Designing a minibinder against a Weissella phage protein

The target, an HK97 gp10 family phage protein from Weissella: MADLYNDDDFGKLLDDWLDNVEAVSSQLSPEEQAEITKAGADVYADKLEKATHEKHYRDGVDEELHLVDDVKSQNTNLGGEIDGSSTVGFGEKAYIARFLNNGTKFMKGDHFVENTRQESIDDILTAEAIAYKKRIDEAQS

The starting binder, 76 residues long: MTREEMKEVIREKIEELEEKAEKLKKQDNKEYKKAYKEAEKTGDFMYLMGGDPKLEDLLKKKLITFIKIEALKDLL

Folding the sequences together gives this model.
């Protein structure tokens, strides 16, 4: 098997190697998967906080909770269960974010939420890949 | 095989995986819009990532695809 005489043999070697990468990732527990997805969720939450501050912060408004302060990141699904997923969203002031994002009869929405998500996807995946590699390296040490 | 022939095979695999990544990105956008509309019906929480099994499956597939692409790029 050490002789790589043609493209098909080398391609199959690469496929086998890549299949092993996938197989290792599927062996992670829900808790381990949640740590990895939480790394991505934290990146998105940070980006969303920055976007919210830039576009929808009103300094000097008498509010007990500003919208930017209501971005939440958790290592669970929406129901609070650890299932490998992580969740990012607005909490108590979610209805304000919805009006600003989607608009109303009287106001155009700016779609800052989904635009921020789309702009953040590469950074999210990078953070998850780093967390994945750290988990795998610790398991093999 | 020559080193350049090996690199061409690697680039072809990267292209295949990048096409897969683009398809997954489009699927993610569709599923996100559906999940967002469903969450909007409750009116109490606006979630932006995770929380839906289909979105989580797509995120996992995107992560694996991304890891494979980066591993292949390291060989060039």
């Amino acid at each position: 098997m050490a002789d790589l005489y043609n493209d098909d043999d080398f391609g199959k070697l690469l496929d086998d190697w890549l299949d092993n990468v996938e197989a290792v990732s599927s062996q992670l527990s829900p808790e381990e998967q949640a740590e990895i997805t939480k790394a991505g969720a934290d990146v998105y939450a940070d980006k969303l906080e920055k976007a919210t501050h830039e576009k929808h912060y009103r300094d000097g408004v008498d509010e007990e909770l500003h919208l930017v302060d209501d971005v939440k990141s958790q290592n669970t699904n929406l129901g609070g269960e650890i299932d490998g997923s992580s969740t990012v969203g607005f909490g108590e002031k979610a209805y304000i974010a919805r009006f600003l994002n989607n608009g109303t009869k009287f106001m155009k929405g700016d779609h800052f939420v989904e635009n921020t998500r789309q702009e953040s996807i590469d950074d999210i995946l990078t953070a998850e890949a780093i967390a994945y590699k750290k988990r795998i390296d610790e398991a093999q040490s | 095989m020559t080193r350049e022939e090996m690199k061409e095979v690697i680039r072809e695999k990267i292209e295949e995986l990048e096409e897969k990544a683009e398809k997954l990105k489009k699927q993610d956008n569709k599923e996100y819009k559906k999940a967002y509309k469903e969450a909007e019906k409750t009116g109490d929480f606006m979630y932006l990532m995770g929380g839906d099994p289909k979105l989580e499956d797509l995120l996992k597939k995107k992560l694996i695809t991304f890891i494979k692409i980066e591993a292949l790029k390291d060989l060039l």

The site is broad and mostly helical. Binder helix 1 runs from target F10 and D15 to R117 and N102. Helix 2 sets hydrophobic side chains against target Y44, V88 and V113, while helix 3 covers target L14, W17, L18 and E22 and the stretch from L125 to Y132.

All structures here are computed, and every verdict on binding comes from a prediction of the interface, not a measurement. Each design is made from and compared with the current lead, which at first is the starting binder.

1. Problem: What follows from M to R at position 6, in helix 1, with M to G at position 46, in helix 2? Solution: The design ranks lower and is dropped. Binder R6 still lies against target F10. Binder M46 rests on target A97 and V113, whereas glycine only grazes target V88 and G89. Lost hydrophobic packing and glycine's weak helix preference are likely costs, though neither mutation is tested alone.

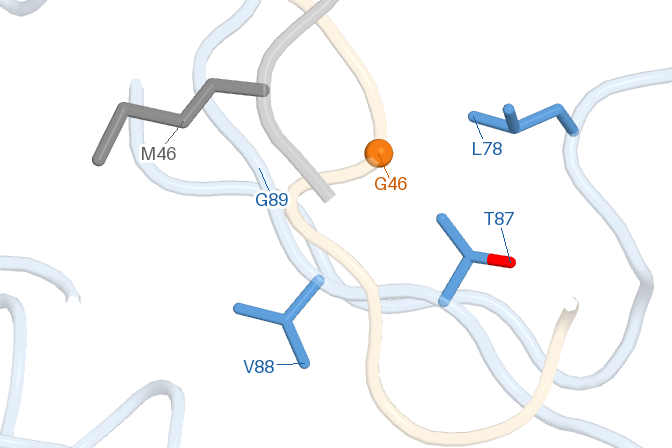
M to G at position 46 near target L78, T87, V88 and G89, with the old binder laid onto the new pose; old is gray, new is orange and target residues are blue. Each close-up shows one of several predicted models, with close polar atoms joined by dashes; the discussion ignores those that don't recur across predictions.

2. Problem: How does E to D at position 40, in helix 1, fare? Solution: It ranks about level, so the lead stays. The shorter acid keeps the hydrogen bond to target N102 and adds a salt bridge with target R98. Binder K25 also pairs with target D122, but these extra charge pairs bring no clear benefit.

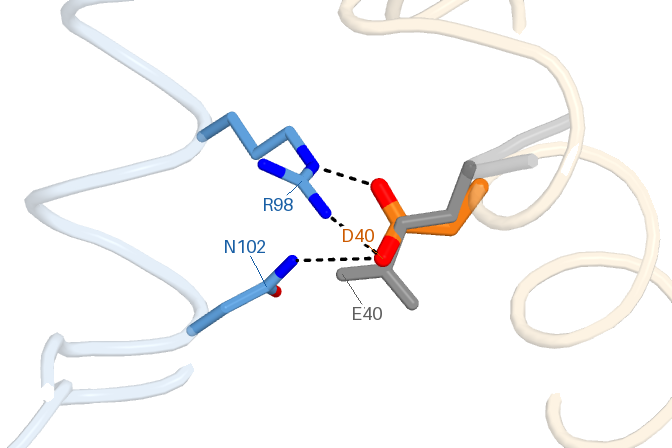
E to D at position 40, beside target R98 and N102.

3. Problem: What does F to Y at position 66, in helix 3, do? Solution: The ranking hardly moves, and the mutation is not kept. Phenylalanine lies across target L125, T126 and A129. Tyrosine retains L125 and hydrogen-bonds to target D122, apparently an even trade of packing for a polar contact.

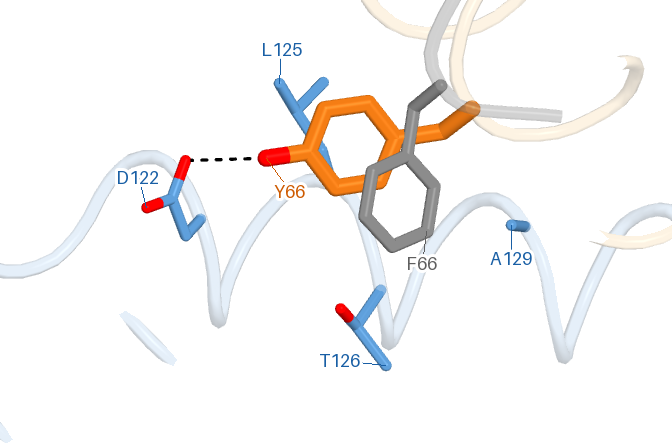
F to Y at position 66, with target D122, L125, T126 and A129.

4. Problem: Where does the design land with M to Y at position 1, the N-terminus, and L to S at position 48, in helix 2? Solution: It scores far below the lead. Binder Y1 keeps target F10 but lets go of N6 and D7. Binder L48 nestles against target Y44 and V88, with a backbone hydrogen bond to V88; serine merely brushes target S85 to T87. A small polar residue probably suits this hydrophobic patch poorly, although position 1 may share the blame.

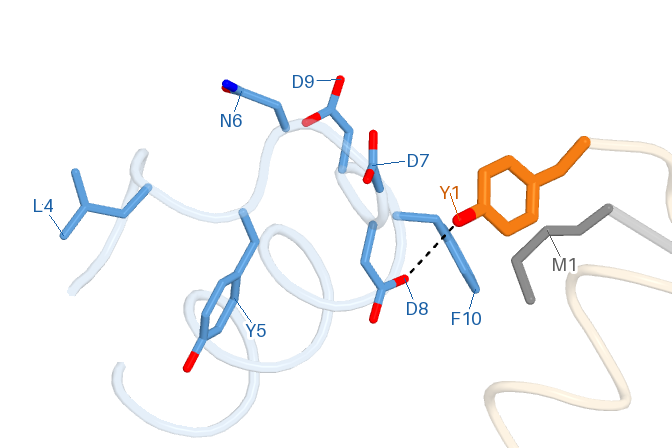
M to Y at position 1, along target residues L4 to F10.

5. Problem: What comes of F to Y at position 45, in helix 2, plus K to L at position 68, in helix 3? Solution: The pair ranks lower and is set aside. Either ring at 45 makes only glancing contact around target A94. Binder L68 stays on target L18 and adds V21, but gives up lysine's salt bridge with target E22. Binder L63 also slips off target A129. The contacts do not single out a cause.

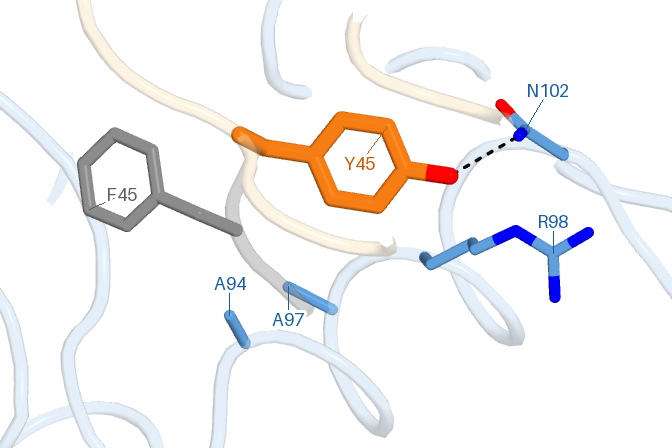
F to Y at position 45 near target A94, A97, R98 and N102, with the old binder overlaid on the new pose.

6. Problem: How do E to T at position 56 and F to V at position 66, both in helix 3, compare with the lead? Solution: They roughly tie with it and are not carried forward. Both smaller side chains pull back, leaving T56 skimming target S85 and V66 skimming target A129. This suggests that the aromatic packing at 66 is dispensable.

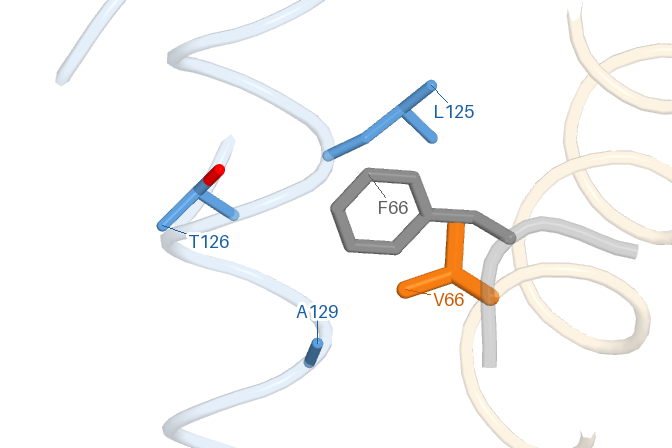
F to V at position 66, facing target L125, T126 and A129.

7. Problem: What happens with D to T at position 44, in the loop before helix 2, and L to F at position 72, in helix 3? Solution: This design scores below the lead. Neither residue at 44 has a steady partner. Binder F72 adds target W17 to leucine's contacts with L14 and L18, yet binder L48 loses its backbone bond to target V88. The bulkier ring or the altered loop may disturb how the binder sits.

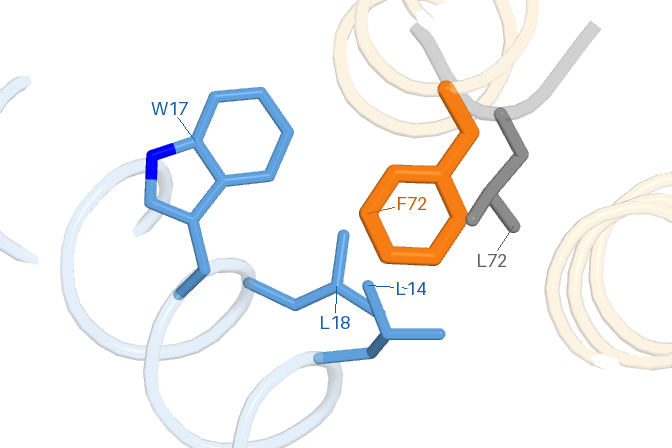
L to F at position 72, among target L14, W17 and L18.

8. Problem: What is the effect of D to S at position 28, in helix 1? Solution: It ranks lower, leaving the lead unchanged. Aspartate forms a salt bridge with target R117, while serine holds on to nothing. The backbone bond from binder L48 to target V88 also goes. Position 28 seems to need a side chain that engages the target.

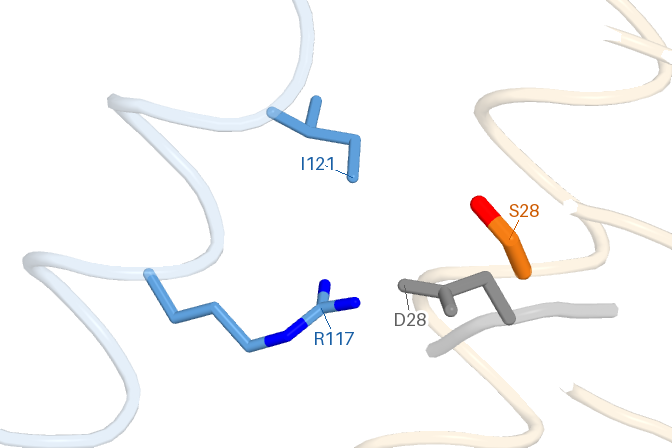
D to S at position 28, near target R117 and I121.

9. Problem: How does F to Y at position 45 fare alongside F to K at position 66? Solution: The design ranks higher and becomes the current lead. Binder Y45 now settles against target A94 and R98. Lysine's long aliphatic stem can cover the same surface as the ring, and K66 keeps target L125, T126 and A129. Target K133 gains packing from binder I67 and a salt bridge with binder E70, although binder Y36 loses its hydrogen bond to target N102. The credit belongs to the pair.

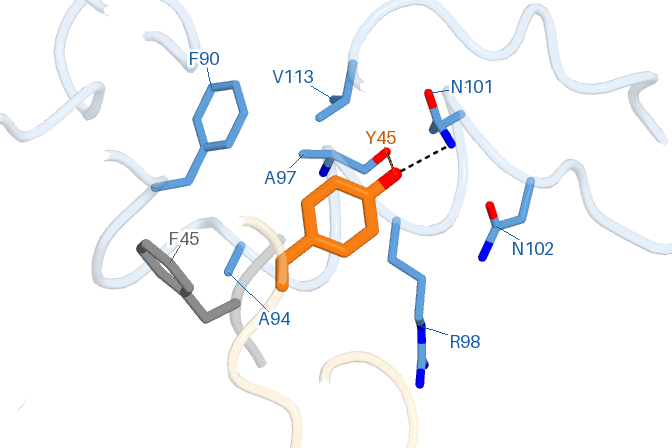
F to Y at position 45 near target F90, A94, R98 and N102, with the old binder superimposed on the new pose.

10. Problem: What does D to Y at position 28 do to this lead? Solution: It scores above the lead and replaces it. The salt bridge with target R117 gives way to packing and a hydrogen bond with target Q118, whose amide suits a ring bearing a hydroxyl. The pose shifts: binder Y32 moves onto target Q118, and binder Y36 bonds to target E114 instead of N101. The gain may reflect this whole rearrangement.

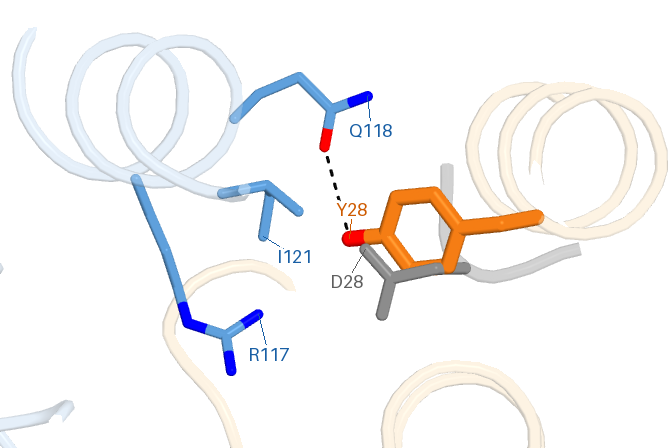
D to Y at position 28, with target R117, Q118 and I121.

11. Problem: What follows from E to R at position 5 and Y to I at position 28, both in helix 1? Solution: The result ranks far lower. Binder R5 makes a new salt bridge with target D7, but I28 abandons target Q118 and only grazes I121. The pose shifts again, taking binder Y45 and L48 off target E114. Losing tyrosine's reach and hydroxyl is the likelier cause, though it is not isolated.

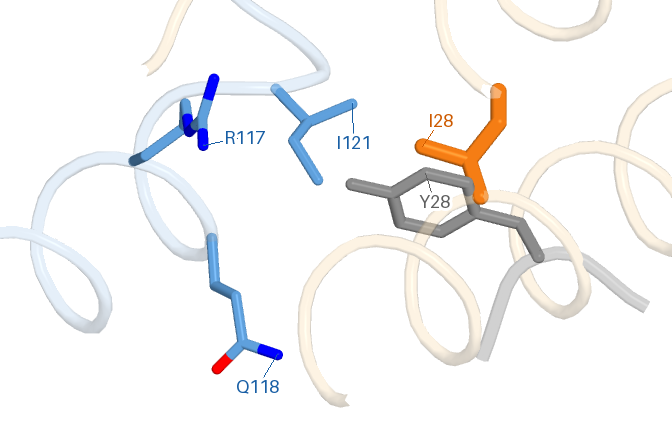
Y to I at position 28, beside target R117, Q118 and I121.

12. Problem: How does the binder respond to L to F at both position 48, in helix 2, and position 63, in helix 3? Solution: It falls far below the lead. Binder L48 sits against target E114 in the current pose, whereas F48 scarcely reaches target Y44 and R117. Binder F63 keeps target E128 and A129 and adds Y132, but binder Y28 and Y36 lose their hydrogen bonds to target Q118 and E114. Extra bulk at either site may unseat the binder.

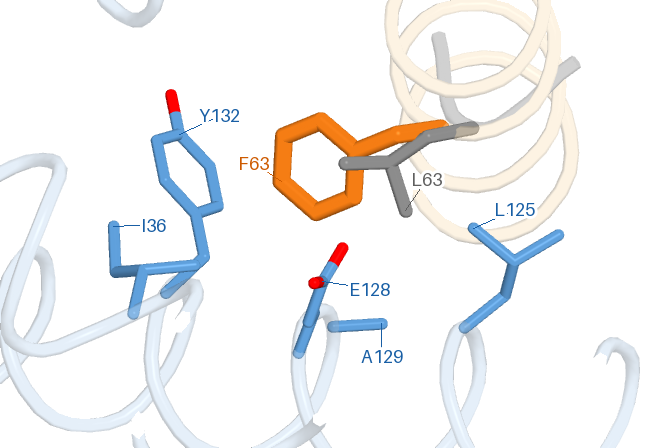
L to F at position 63, among target I36, L125, E128, A129 and Y132.

13. Problem: What about Y to L at position 45 alone? Solution: It ranks far lower, so tyrosine stays. In the lead, the ring lies against target N102, H111 and E114; leucine only brushes target N101 and N102. Neighbouring binder L48 and M49 also lose packing. The broad ring probably helps seat helix 2 on this polar surface.

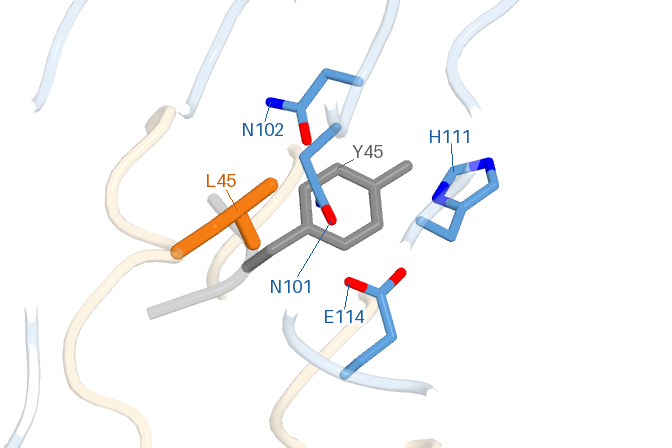
Y to L at position 45, with target N101, N102, H111 and E114.

14. Problem: Where do L to E at position 63 and L to I at position 75, both in helix 3, leave the design? Solution: It scores far below the lead. Binder I75 touches target W17 as leucine does. Binder E63 hydrogen-bonds to the backbone of target A129 but brings a negative charge close to target E128, and binder I64 and K66 lose some packing. Repulsion is a plausible cause, though position 75 may contribute.

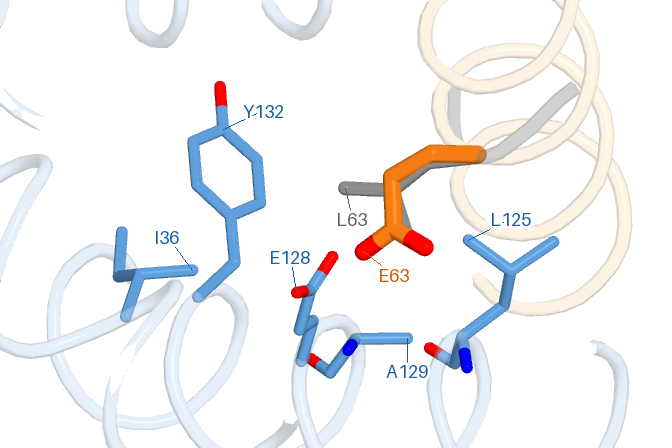
L to E at position 63, near target L125, E128, A129 and Y132.

15. Problem: How does A to Y at position 71, in helix 3, rank? Solution: It comes out about even, and alanine stays. Alanine meets only target W17, while tyrosine also reaches target V21, Y132 and K133. Binder Y36 and Y45 lose contact with target E114, which may cancel the local gain.

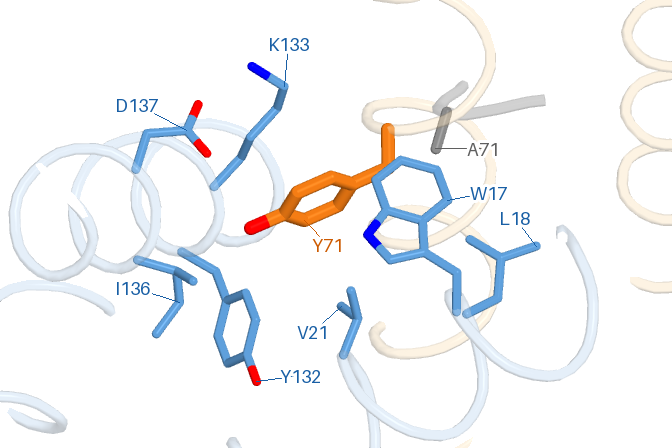
A to Y at position 71, among target W17, V21, Y132 and K133.

16. Problem: What does K to L at position 68 do by itself? Solution: It makes little difference and is not adopted. Leucine keeps target L18 and exchanges the salt bridge with target E22 for packing on V21. That bridge appears optional here, which cautions against blaming its loss for design 5, although the lead has since changed.

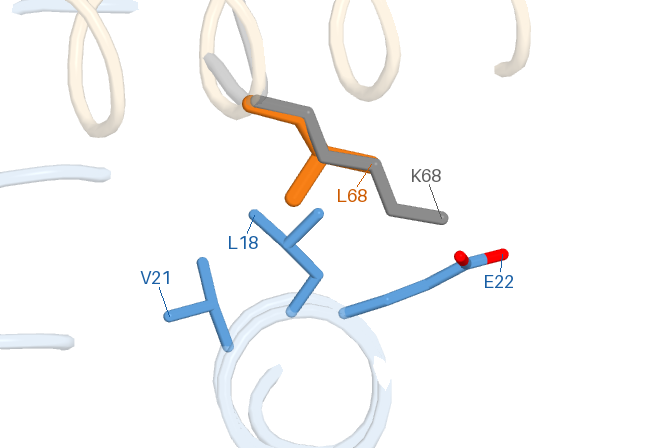
K to L at position 68, facing target L18, V21 and E22.

17. Problem: What comes of L to D at position 17, in helix 1, with D to E at position 74, in helix 3? Solution: The design ranks higher and takes the lead. Position 17 only skims target L18 before and after, and 74 has no lasting contact either way, so local contacts do not explain the gain. Elsewhere, binder G43 and D44 form hydrogen bonds to target N102, and D44 pairs with target R98, while binder Y36 and M49 leave target E114. The effect may be indirect.

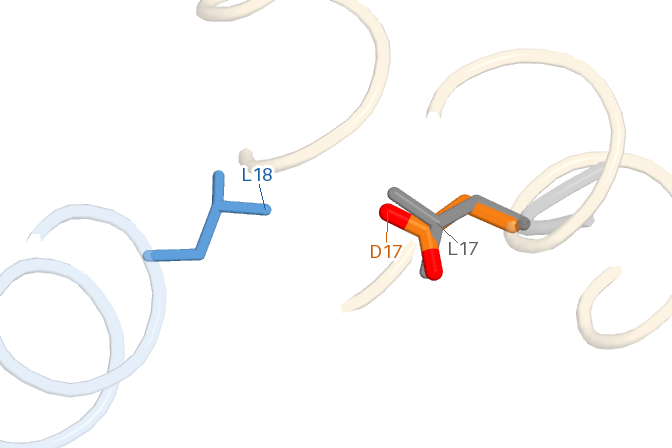
L to D at position 17, beside target L18.

Design 17 is the best overall and ranks far above the start, with a confidently predicted interface. It carries L to D at position 17, D to Y at 28, F to Y at 45, F to K at 66 and D to E at 74.

Its sequence: MTREEMKEVIREKIEEDEEKAEKLKKQYNKEYKKAYKEAEKTGDYMYLMGGDPKLEDLLKKKLITKIKIEALKELL

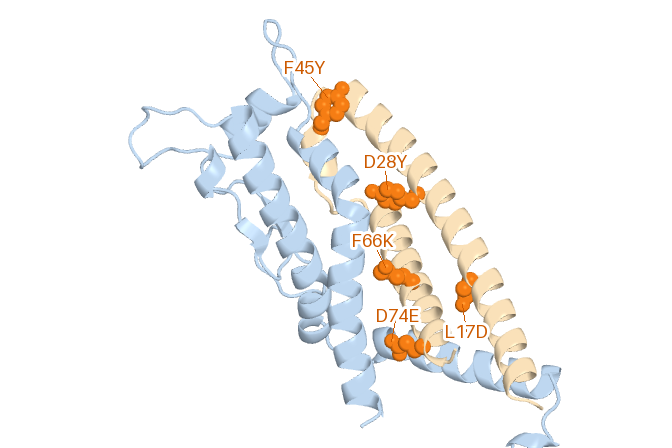
The final complex, with the target pale blue, the binder pale orange and side chains that differ from the start as orange spheres.

What, then, does this target want? The predictions most clearly favor tyrosines on its polar surface: binder Y28 against target Q118, and binder Y45 against target N102, H111 and E114. Single mutations support both. Nearby, the best design uses binder G43 and D44 to hydrogen-bond to target N102, with the acid also meeting target R98.

The predictions also favor flexible or medium-sized hydrophobic residues at binder M46, L48 and L63, though this evidence comes from paired mutations. Binder M1, M6, V9 and I10 cover target F10, and binder I67, A71, L72 and L75 cover target Y132, W17 and L18. Positions 66 and 68 accept either charged or hydrophobic side chains, and 71 has room for a ring.

The models argue against serine at 28 and leucine at 45, and less certainly against isoleucine at 28, glycine at 46, serine at 48, phenylalanine at 48, 63 or 72, and an acid at 63 next to target E128. An added salt bridge or larger ring does not reliably improve predicted binding, so judge each mutation by what happens across the whole interface.